Client: A tryptophan set in a helix stands out at this site on very short patch repair endonuclease. What suits a nanobody here?

The target is: MADIKSPEERSLNMARIRSKDTKPEIWLRRKLFAKGYRYRKNVKNVQGHPDAWLARYNTALFVHGCFWHRHNGCRYAYMPKSRIEFWTDKFQKNVERDQTVRTELEAAGIKTLIIWECTIKQMMRQEQYSDEVLSQIEDFLRSEEKFKEI

The starting nanobody is: DVQLVESGGGLVQPGGSLRLSCAASGFTSSIAMMGWFRQAPGKEREFIGAILVAGGDEFYAVSEWGRFTISRDNSKNTLYLQMNSLRPEDTAVYYCAAAEEVRGFSDDDYDYWGQGTLVTVSS

The two are predicted to dock like this:
């Protein structure tokens, strides 16, 4: 059955979707701050509005929600049962925006670090895993690598 | 301020069906999303599915796709979980949850939780 868009469907953008300052985002920023890293949040002058801008390391950090940014192979990238065309289009636009931002950051010579929300949630539950991921973040910040996903 | 009460749990034979209800009360206009979770003995709580209040979109864990259906009666602020073709592995406490914002579908994305209703699938 083809989806018929209604006023309620068009108002989905007003369904109180929250994509900034989530609990995992705040938790990760606090961990980095406690380890001595300094950043600015919500900067406008870096492409893609990174969740943290680590100027000393020329690095834009993004926390990606697995549902909204379609984390490949992740059980938290839940699929819609209805309005499939609508949701596919919305997800495709998000993925295209992510790719555009990455391309623009690369052209600007800015390092890009993506941390998936599922990774952060596991860090919040397991201190040893948290230490391991933080070490990977620190290694990337000090490296010449231009892009990393964790 | 928002209160969720599950009902409809009980003993059911393998292959059977059961419908759970979750009645929401309090300041229910603040709710943007409602969902179902379950927790089997000795296991972590797992997501079953959720429904967005605006528009009624339904999302399901891949493993439950096809056997379970979520629906909502806006006039009664009641969420339902229809479970078909039940198996002993479906034995668990089933929880209703609600969130004021749509952030994701993990446990920590929900603001309110019911007390749970036990479903036992056994011959």
């Amino acid at each position: 059955m083809a989806d018929i868009k209604s006023p309620e469907e068009r108002s989905l953008n007003m369904a109180r979707i929250r994509s900034k300052d989530t609990k995992p985002e705040i938790w990760l920023r606090r961990k980095l701050f406690a380890k001595g890293y300094r950043y600015r949040k919500n900067v406008k002058n870096v492409q893609g509005h990174p969740d943290a801008w680590l100027a000393r390391y020329n690095t834009a950090l993004f926390v990606h929600g697995c549902f909204w940014h379609r984390h490949n192979g992740c059980r938290y990238a839940y699929m819609p049962k209805s309005r499939i065309e609508f949701w596919t289009d919305k997800f495709q636009k998000n993925v295209e925006r992510d790719q555009t931002v990455r391309t623009e950051l690369e052209a600007a010579g800015i390092k890009t670090l993506i941390i998936w929300e599922c990774t952060i949630k596991q860090m919040m539950r397991q201190e040893q895993y948290s230490d391991e991921v933080l070490s990977q973040i620190e290694d990337f910040l000090r490296s010449e690598e231009k892009f990393k996903e964790i | 301020d928002v209160q969720l009460v599950e009902s409809g749990g009980g003993l059911v034979q393998p292959g059977g069906s059961l419908r759970l209800s979750c009645a929401a009360s309090g300041f229910t206009s603040s709710i943007a999303m409602m969902g179902w979770f379950r927790q089997a003995p000795g296991k972590e709580r797992e997501f079953i599915g959720a429904i967005l209040v605006a528009g009624g979109d339904e999302f399901y864990a891949v493993s439950e796709w096809g056997r379970f259906t979520i629906s909502r009666d806006n006039s009664k602020n009641t969420l339902y979980l229809q479970m078909n073709s039940l198996r002993p592995e479906d034995t668990a406490v089933y929880y209703c949850a609600a969130a004021e914002e749509v952030r994701g579908f993990s446990d920590d994305d929900y603001d309110y939780w019911g007390q749970g209703t036990l479903v036992t699938v056994s011959s």

Consultant: Every structure and binding change we discuss is a computed prediction, not an observation. Numbering runs sequentially along each chain, without an antibody scheme. Each mutant comes from the best design so far, the parent sequence, initially a nanobody with no reliable placement on the target.

Client: What's R103K, in the binder's CDR3, likely to do to predicted binding?

Consultant: Likely nothing, so the parent sequence stays. Lysine keeps arginine's positive charge, and neither version docks convincingly enough to compare contacts.

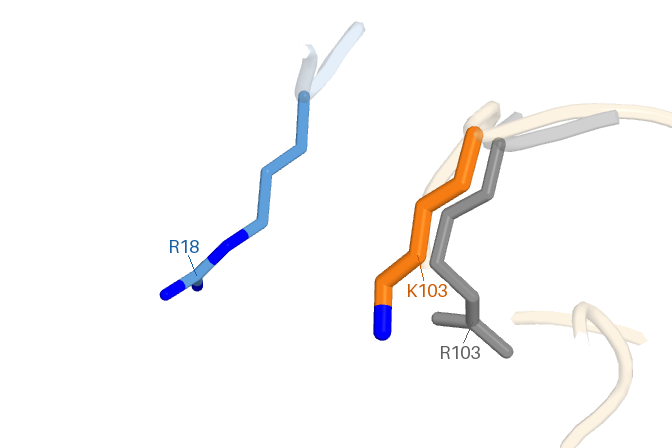
R103K near target Arg18, with the old side chain gray, the new one orange and the target blue. In every panel, a dashed line is a polar contact in that particular model; the description keeps to bonds found in a majority of the models.

Client: Predict the outcome of D57S in CDR2, with V102I and S106Q in CDR3, on complex formation.

Consultant: Complex formation is predicted to be favoured, and all three carry forward. A defined pose emerges: binder Ser57 hydrogen-bonds to and rests against target Trp87, Ile102 meets target Trp68 through packing and a backbone hydrogen bond, and Gln106 lies against target Tyr76 and Lys121. Uncharged side chains may suit these aromatic neighbours, but no single edit can take the credit.

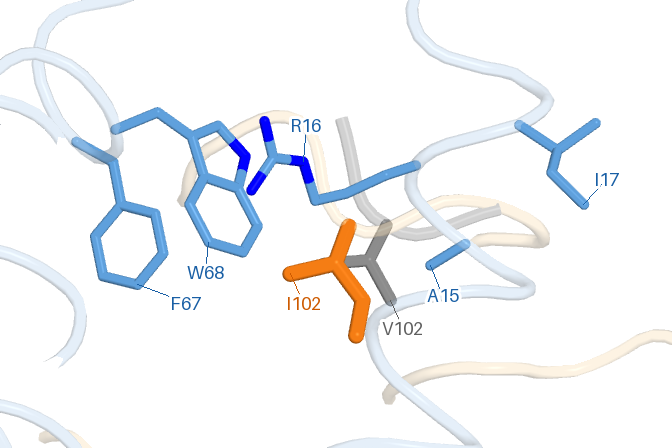
V102I with target Ala15, Arg16, Ile17, Phe67 and Trp68.

Client: Would A54S, G56N and S57W, all in CDR2, strengthen the binder's modelled grip?

Consultant: No, the predicted grip is far weaker, and the pose becomes uncertain. In the parent sequence, Ala54 touches target Ser11, Gly56 grazes target Ser82, and Ser57 bonds to target Trp87. Every replacement is larger, so crowding is plausible.

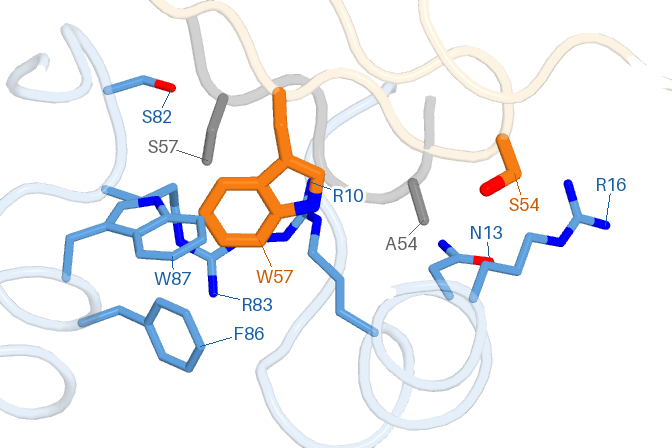
S57W and A54S with target residues including Ser82, Arg83, Phe86 and Trp87.

Client: Would a mutant with G55A and E58T in CDR2, plus E101D in CDR3, be predicted to bind weaker than the parent sequence, or stronger?

Consultant: It is predicted to be weaker, with no dependable pose. Beforehand, backbone hydrogen bonds link Gly55 to target Arg83 and Glu58 to target Lys81 and Ser82, while Glu101 leans on target Arg18. The edits might disturb that backbone arrangement.

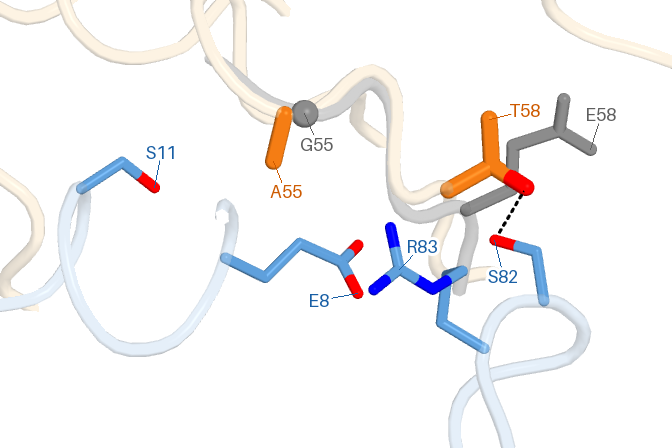
E58T and G55A with target Glu8, Ser11, Ser82 and Arg83.

Client: What's F59T, in CDR2, expected to do to binding?

Consultant: Likely diminish it. Binder Phe59 nestles among target Phe67, Tyr78, Met79, Pro80 and Trp87. Small, polar threonine probably cannot fill that hydrophobic pocket, and the mutant cannot be placed reliably.

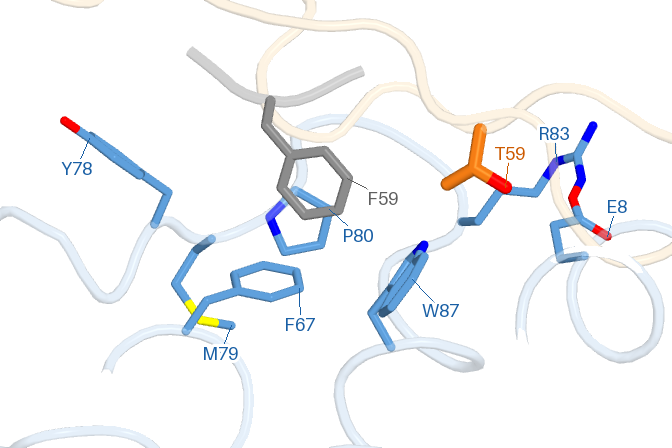
F59T laid onto the parent sequence's pose, with target residues including Phe67, Tyr78, Met79, Pro80 and Trp87.

Client: Predict how L52I, in CDR2, affects complex formation.

Consultant: It is predicted to be strongly favoured, making this the parent sequence. Both side chains sit against target Trp87, while binder Ala54 moves from target Ser11 to Glu8. Isoleucine's branching near the backbone may settle the loop, but the contacts don't explain so large a gain.

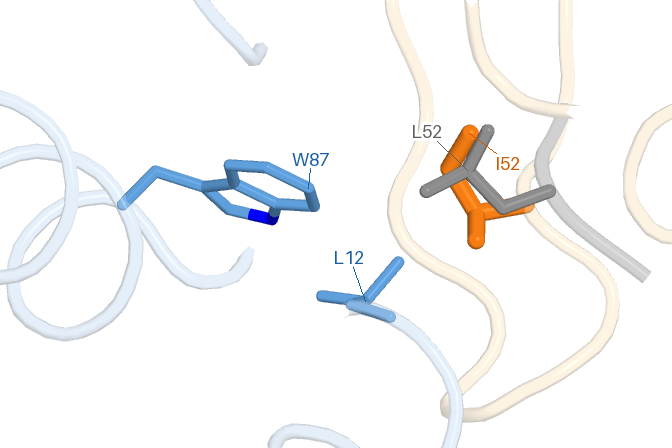
L52I with target Leu12 and Trp87.

Client: Would M34Q in CDR1, with E101D and Q106F, strengthen the modelled grip?

Consultant: Yes, predicted binding strengthens, and all three are kept. Binder Phe106 retains glutamine's contacts with target Tyr76 and Lys121 and adds Glu117 and Cys118, so its broad ring may help, though it isn't tested alone. Position 34 makes no lasting contact either way, and the shorter Asp101 only brushes target Ala15, Arg18 and Lys20. Meanwhile, binder Glu58 loses its bond to target Ser82, and binder Asp108 nears the target's similarly charged Glu117.

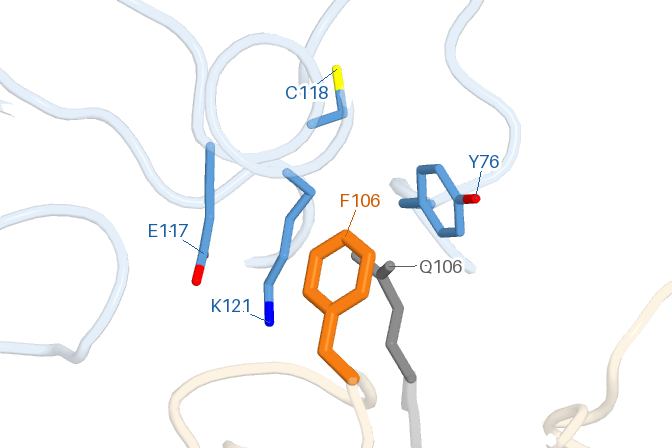
Q106F with target Tyr76, Glu117, Cys118 and Lys121.

Client: Would the S57D, D101R and F106S mutant be expected to bind weaker or stronger?

Consultant: It is predicted to be much weaker. Asp57 gains a salt bridge to target Arg83, and Arg101 remains peripheral. Ser106 touches target Tyr76 and hydrogen-bonds to Lys121 but gives up Glu117 and Cys118, while binder Asp108 loses its salt bridge to that lysine. Those losses may matter, but the edits are confounded.

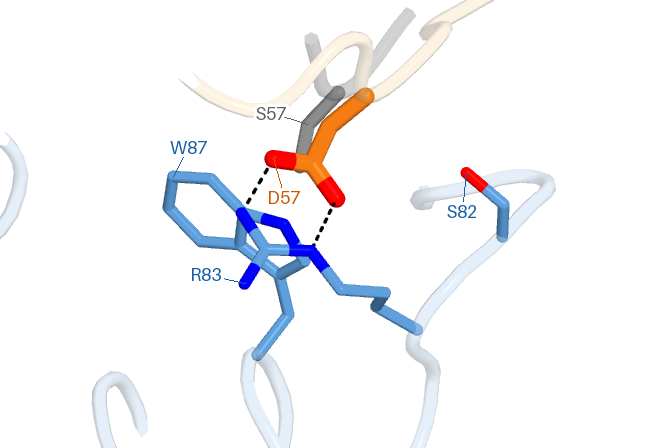
S57D with target Ser82, Arg83 and Trp87.

Client: What's S57D alone likely to do to predicted binding?

Consultant: Likely diminish it greatly. Aspartate keeps serine's hydrogen bond and packing with target Trp87 and adds the bridge to Arg83, although binder Ala54 leaves target Glu8. The contacts hardly explain the drop; perhaps stripping water from a charge beside tryptophan costs more than the bridge returns.

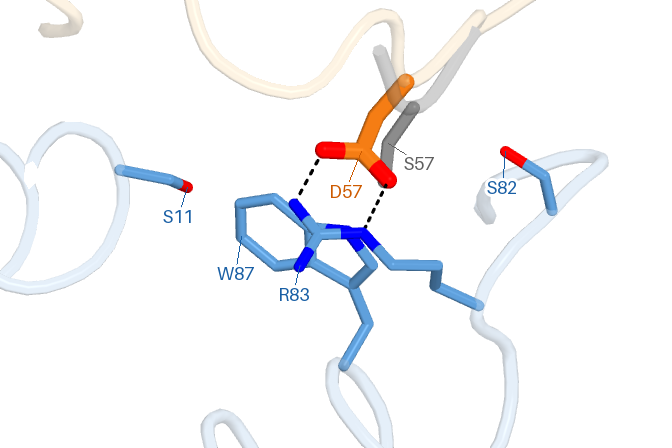
S57D with target Ser11, Ser82, Arg83 and Trp87.

Client: Predict the outcome of G55A, F59I and R103K on complex formation.

Consultant: It is predicted to be strongly disfavoured. The binder shifts, and Ile59 lacks phenylalanine's contacts with target Met79 and Trp87. Arg103 rests on target Ser19 and Thr22, whereas Lys103 merely skims Trp68 and Glu117. New backbone hydrogen bonds from binder Ala55 and Gly56 to target Arg83 and Ser82 apparently cannot compensate.

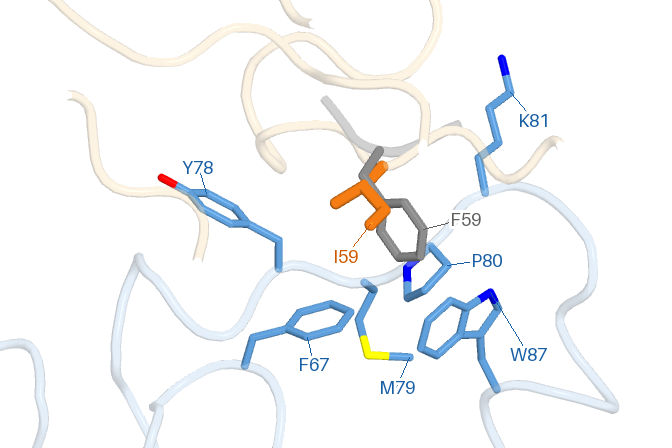
F59I with target Phe67, Tyr78, Met79, Pro80, Lys81 and Trp87.

Client: Would E58V, R103D and F106G be expected to tighten the binder's hold?

Consultant: No, the modelled hold weakens sharply. Val58 preserves the backbone pairing with target Lys81, but Asp103 keeps only target Thr22, and Gly106 scarcely reaches target Lys121. Lost CDR3 packing plausibly outweighs a new salt bridge from binder Asp109 to that lysine.

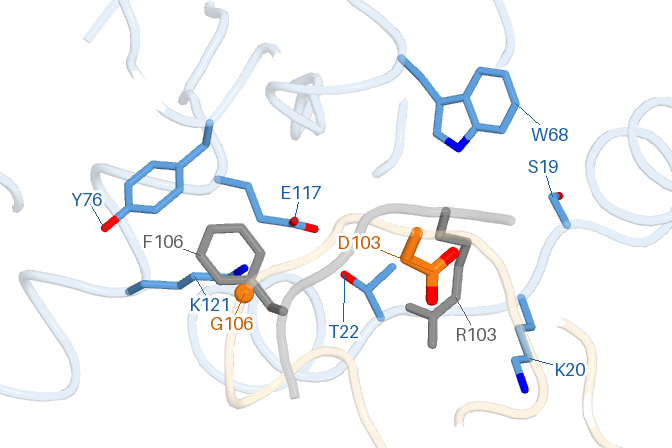
R103D and F106G with target residues including Ser19, Thr22, Tyr76, Glu117 and Lys121.

Client: Would S30V in CDR1, with G55L and D108G, make predicted binding weaker or stronger?

Consultant: Weaker, most likely. Position 30 has no steady contact either way. Leu55 gains packing against target Glu8, Leu12, Phe86 and Trp87, but Gly108 forfeits the bridge to target Lys121. Binder Ile102 also trades its backbone bond to target Trp68 for bonds to Arg16 and Arg18. The lost bridge or this rearrangement may outweigh the added contacts.

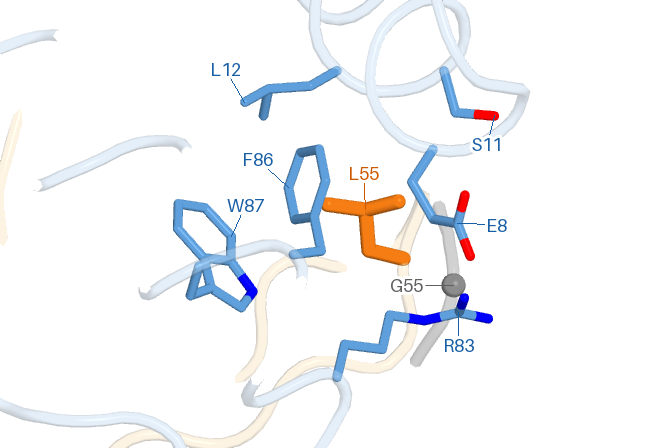
G55L with target Glu8, Ser11, Leu12, Arg83, Phe86 and Trp87.

Client: What are G55A, E100R and D108E expected to do to binding?

Consultant: Likely diminish it severely, though the contacts don't clearly say why. Ala55 remains marginal, Glu108 keeps the bridge to target Lys121, and Arg100 in CDR3 swaps a glancing contact with target Arg18 for a backbone hydrogen bond to Arg16. Binder Ala54 and Phe106 do lose target Glu8 and Glu117, respectively.

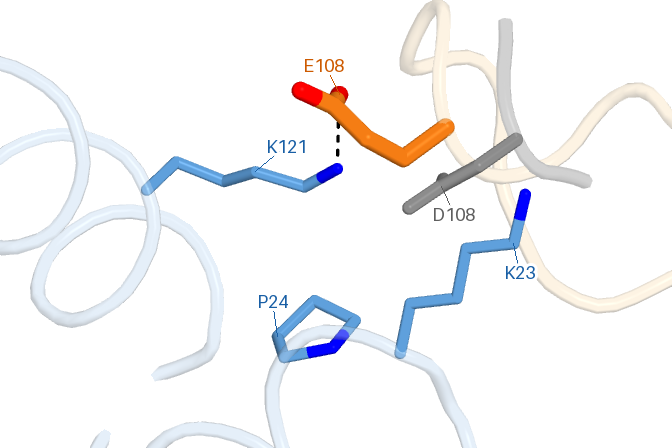
D108E with target Lys23, Pro24 and Lys121.

Client: Predict how F59M, R103L and D108E affect complex formation.

Consultant: It is predicted to be heavily disfavoured, with no trustworthy pose. The edits alter the binder's partners for the hydrophobic pocket, for target Ser19 and Thr22, and for target Lys121. Flexible methionine may replace a flat ring poorly, but any of them could contribute.

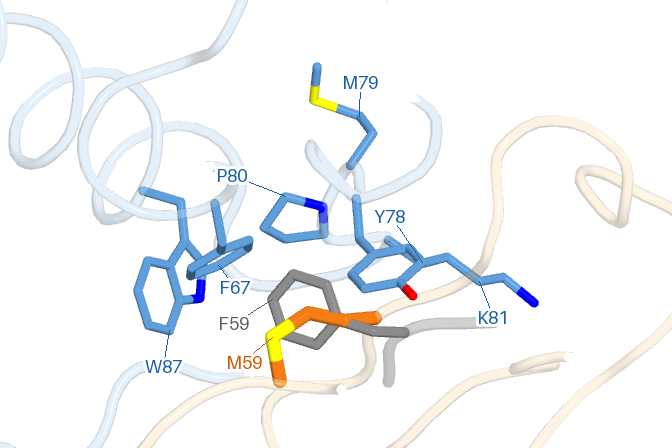
F59M with target Phe67, Tyr78, Met79, Pro80, Lys81 and Trp87.

Client: Would F59M, I102L and F106Y strengthen the predicted grip?

Consultant: No, the expected grip is far weaker, and the placement is unresolved. The binder loses its ring in the pocket, changes branching beside target Trp68, and adds a hydroxyl to the ring facing target Tyr76. Together, even conservative edits may spoil a close fit.

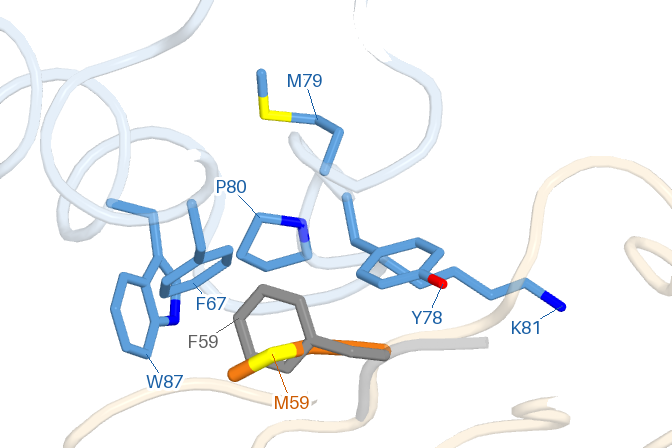
F59M among target Phe67, Tyr78, Met79, Pro80, Lys81 and Trp87.

Client: Which design comes out best overall?

Consultant: The one carrying M34Q, L52I, D57S, E101D, V102I and S106F relative to the start. It is predicted to bind far better, with moderate confidence in its interface.

Its sequence is: DVQLVESGGGLVQPGGSLRLSCAASGFTSSIAMQGWFRQAPGKEREFIGAIIVAGGSEFYAVSEWGRFTISRDNSKNTLYLQMNSLRPEDTAVYYCAAAEDIRGFFDDDYDYWGQGTLVTVSS

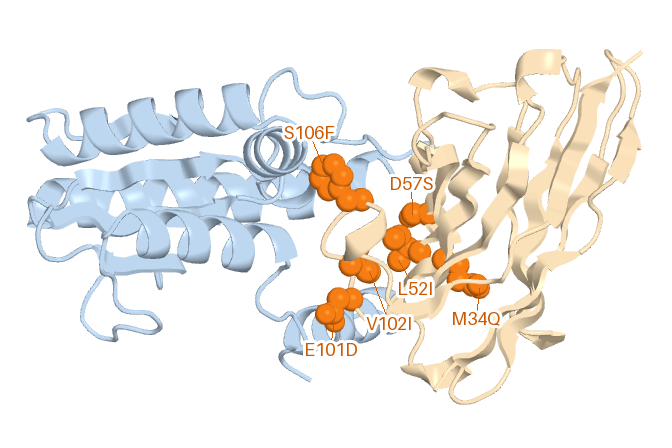
The final complex, with the target pale blue, the binder pale orange and side chains that differ from the start as orange spheres.

Client: So what does this target want from a binder?

Consultant: The predictions favour a close, uncharged fit around target Trp87: isoleucine at binder position 52, small polar serine at 57, and phenylalanine filling the pocket at 59. Single edits support each choice. Nearby, binder Phe47 and Phe105 lie against target Tyr78, and binder Glu58 pairs backbones with target Lys81.

In CDR3, the evidence comes mostly from combined edits. It favours hydrophobic Ile102 against target Trp68, long Arg103 across target Ser19 and Thr22, aromatic Phe106 by target Tyr76 and Cys118, and acidic Asp108 bridging to target Lys121.

The predictions discourage aspartate at 57 and losing the ring at 59, and, less certainly, shrinking 106 or enlarging the small residues at 54 through 57. An extra salt bridge or hydrogen bond does not by itself ensure better predicted binding.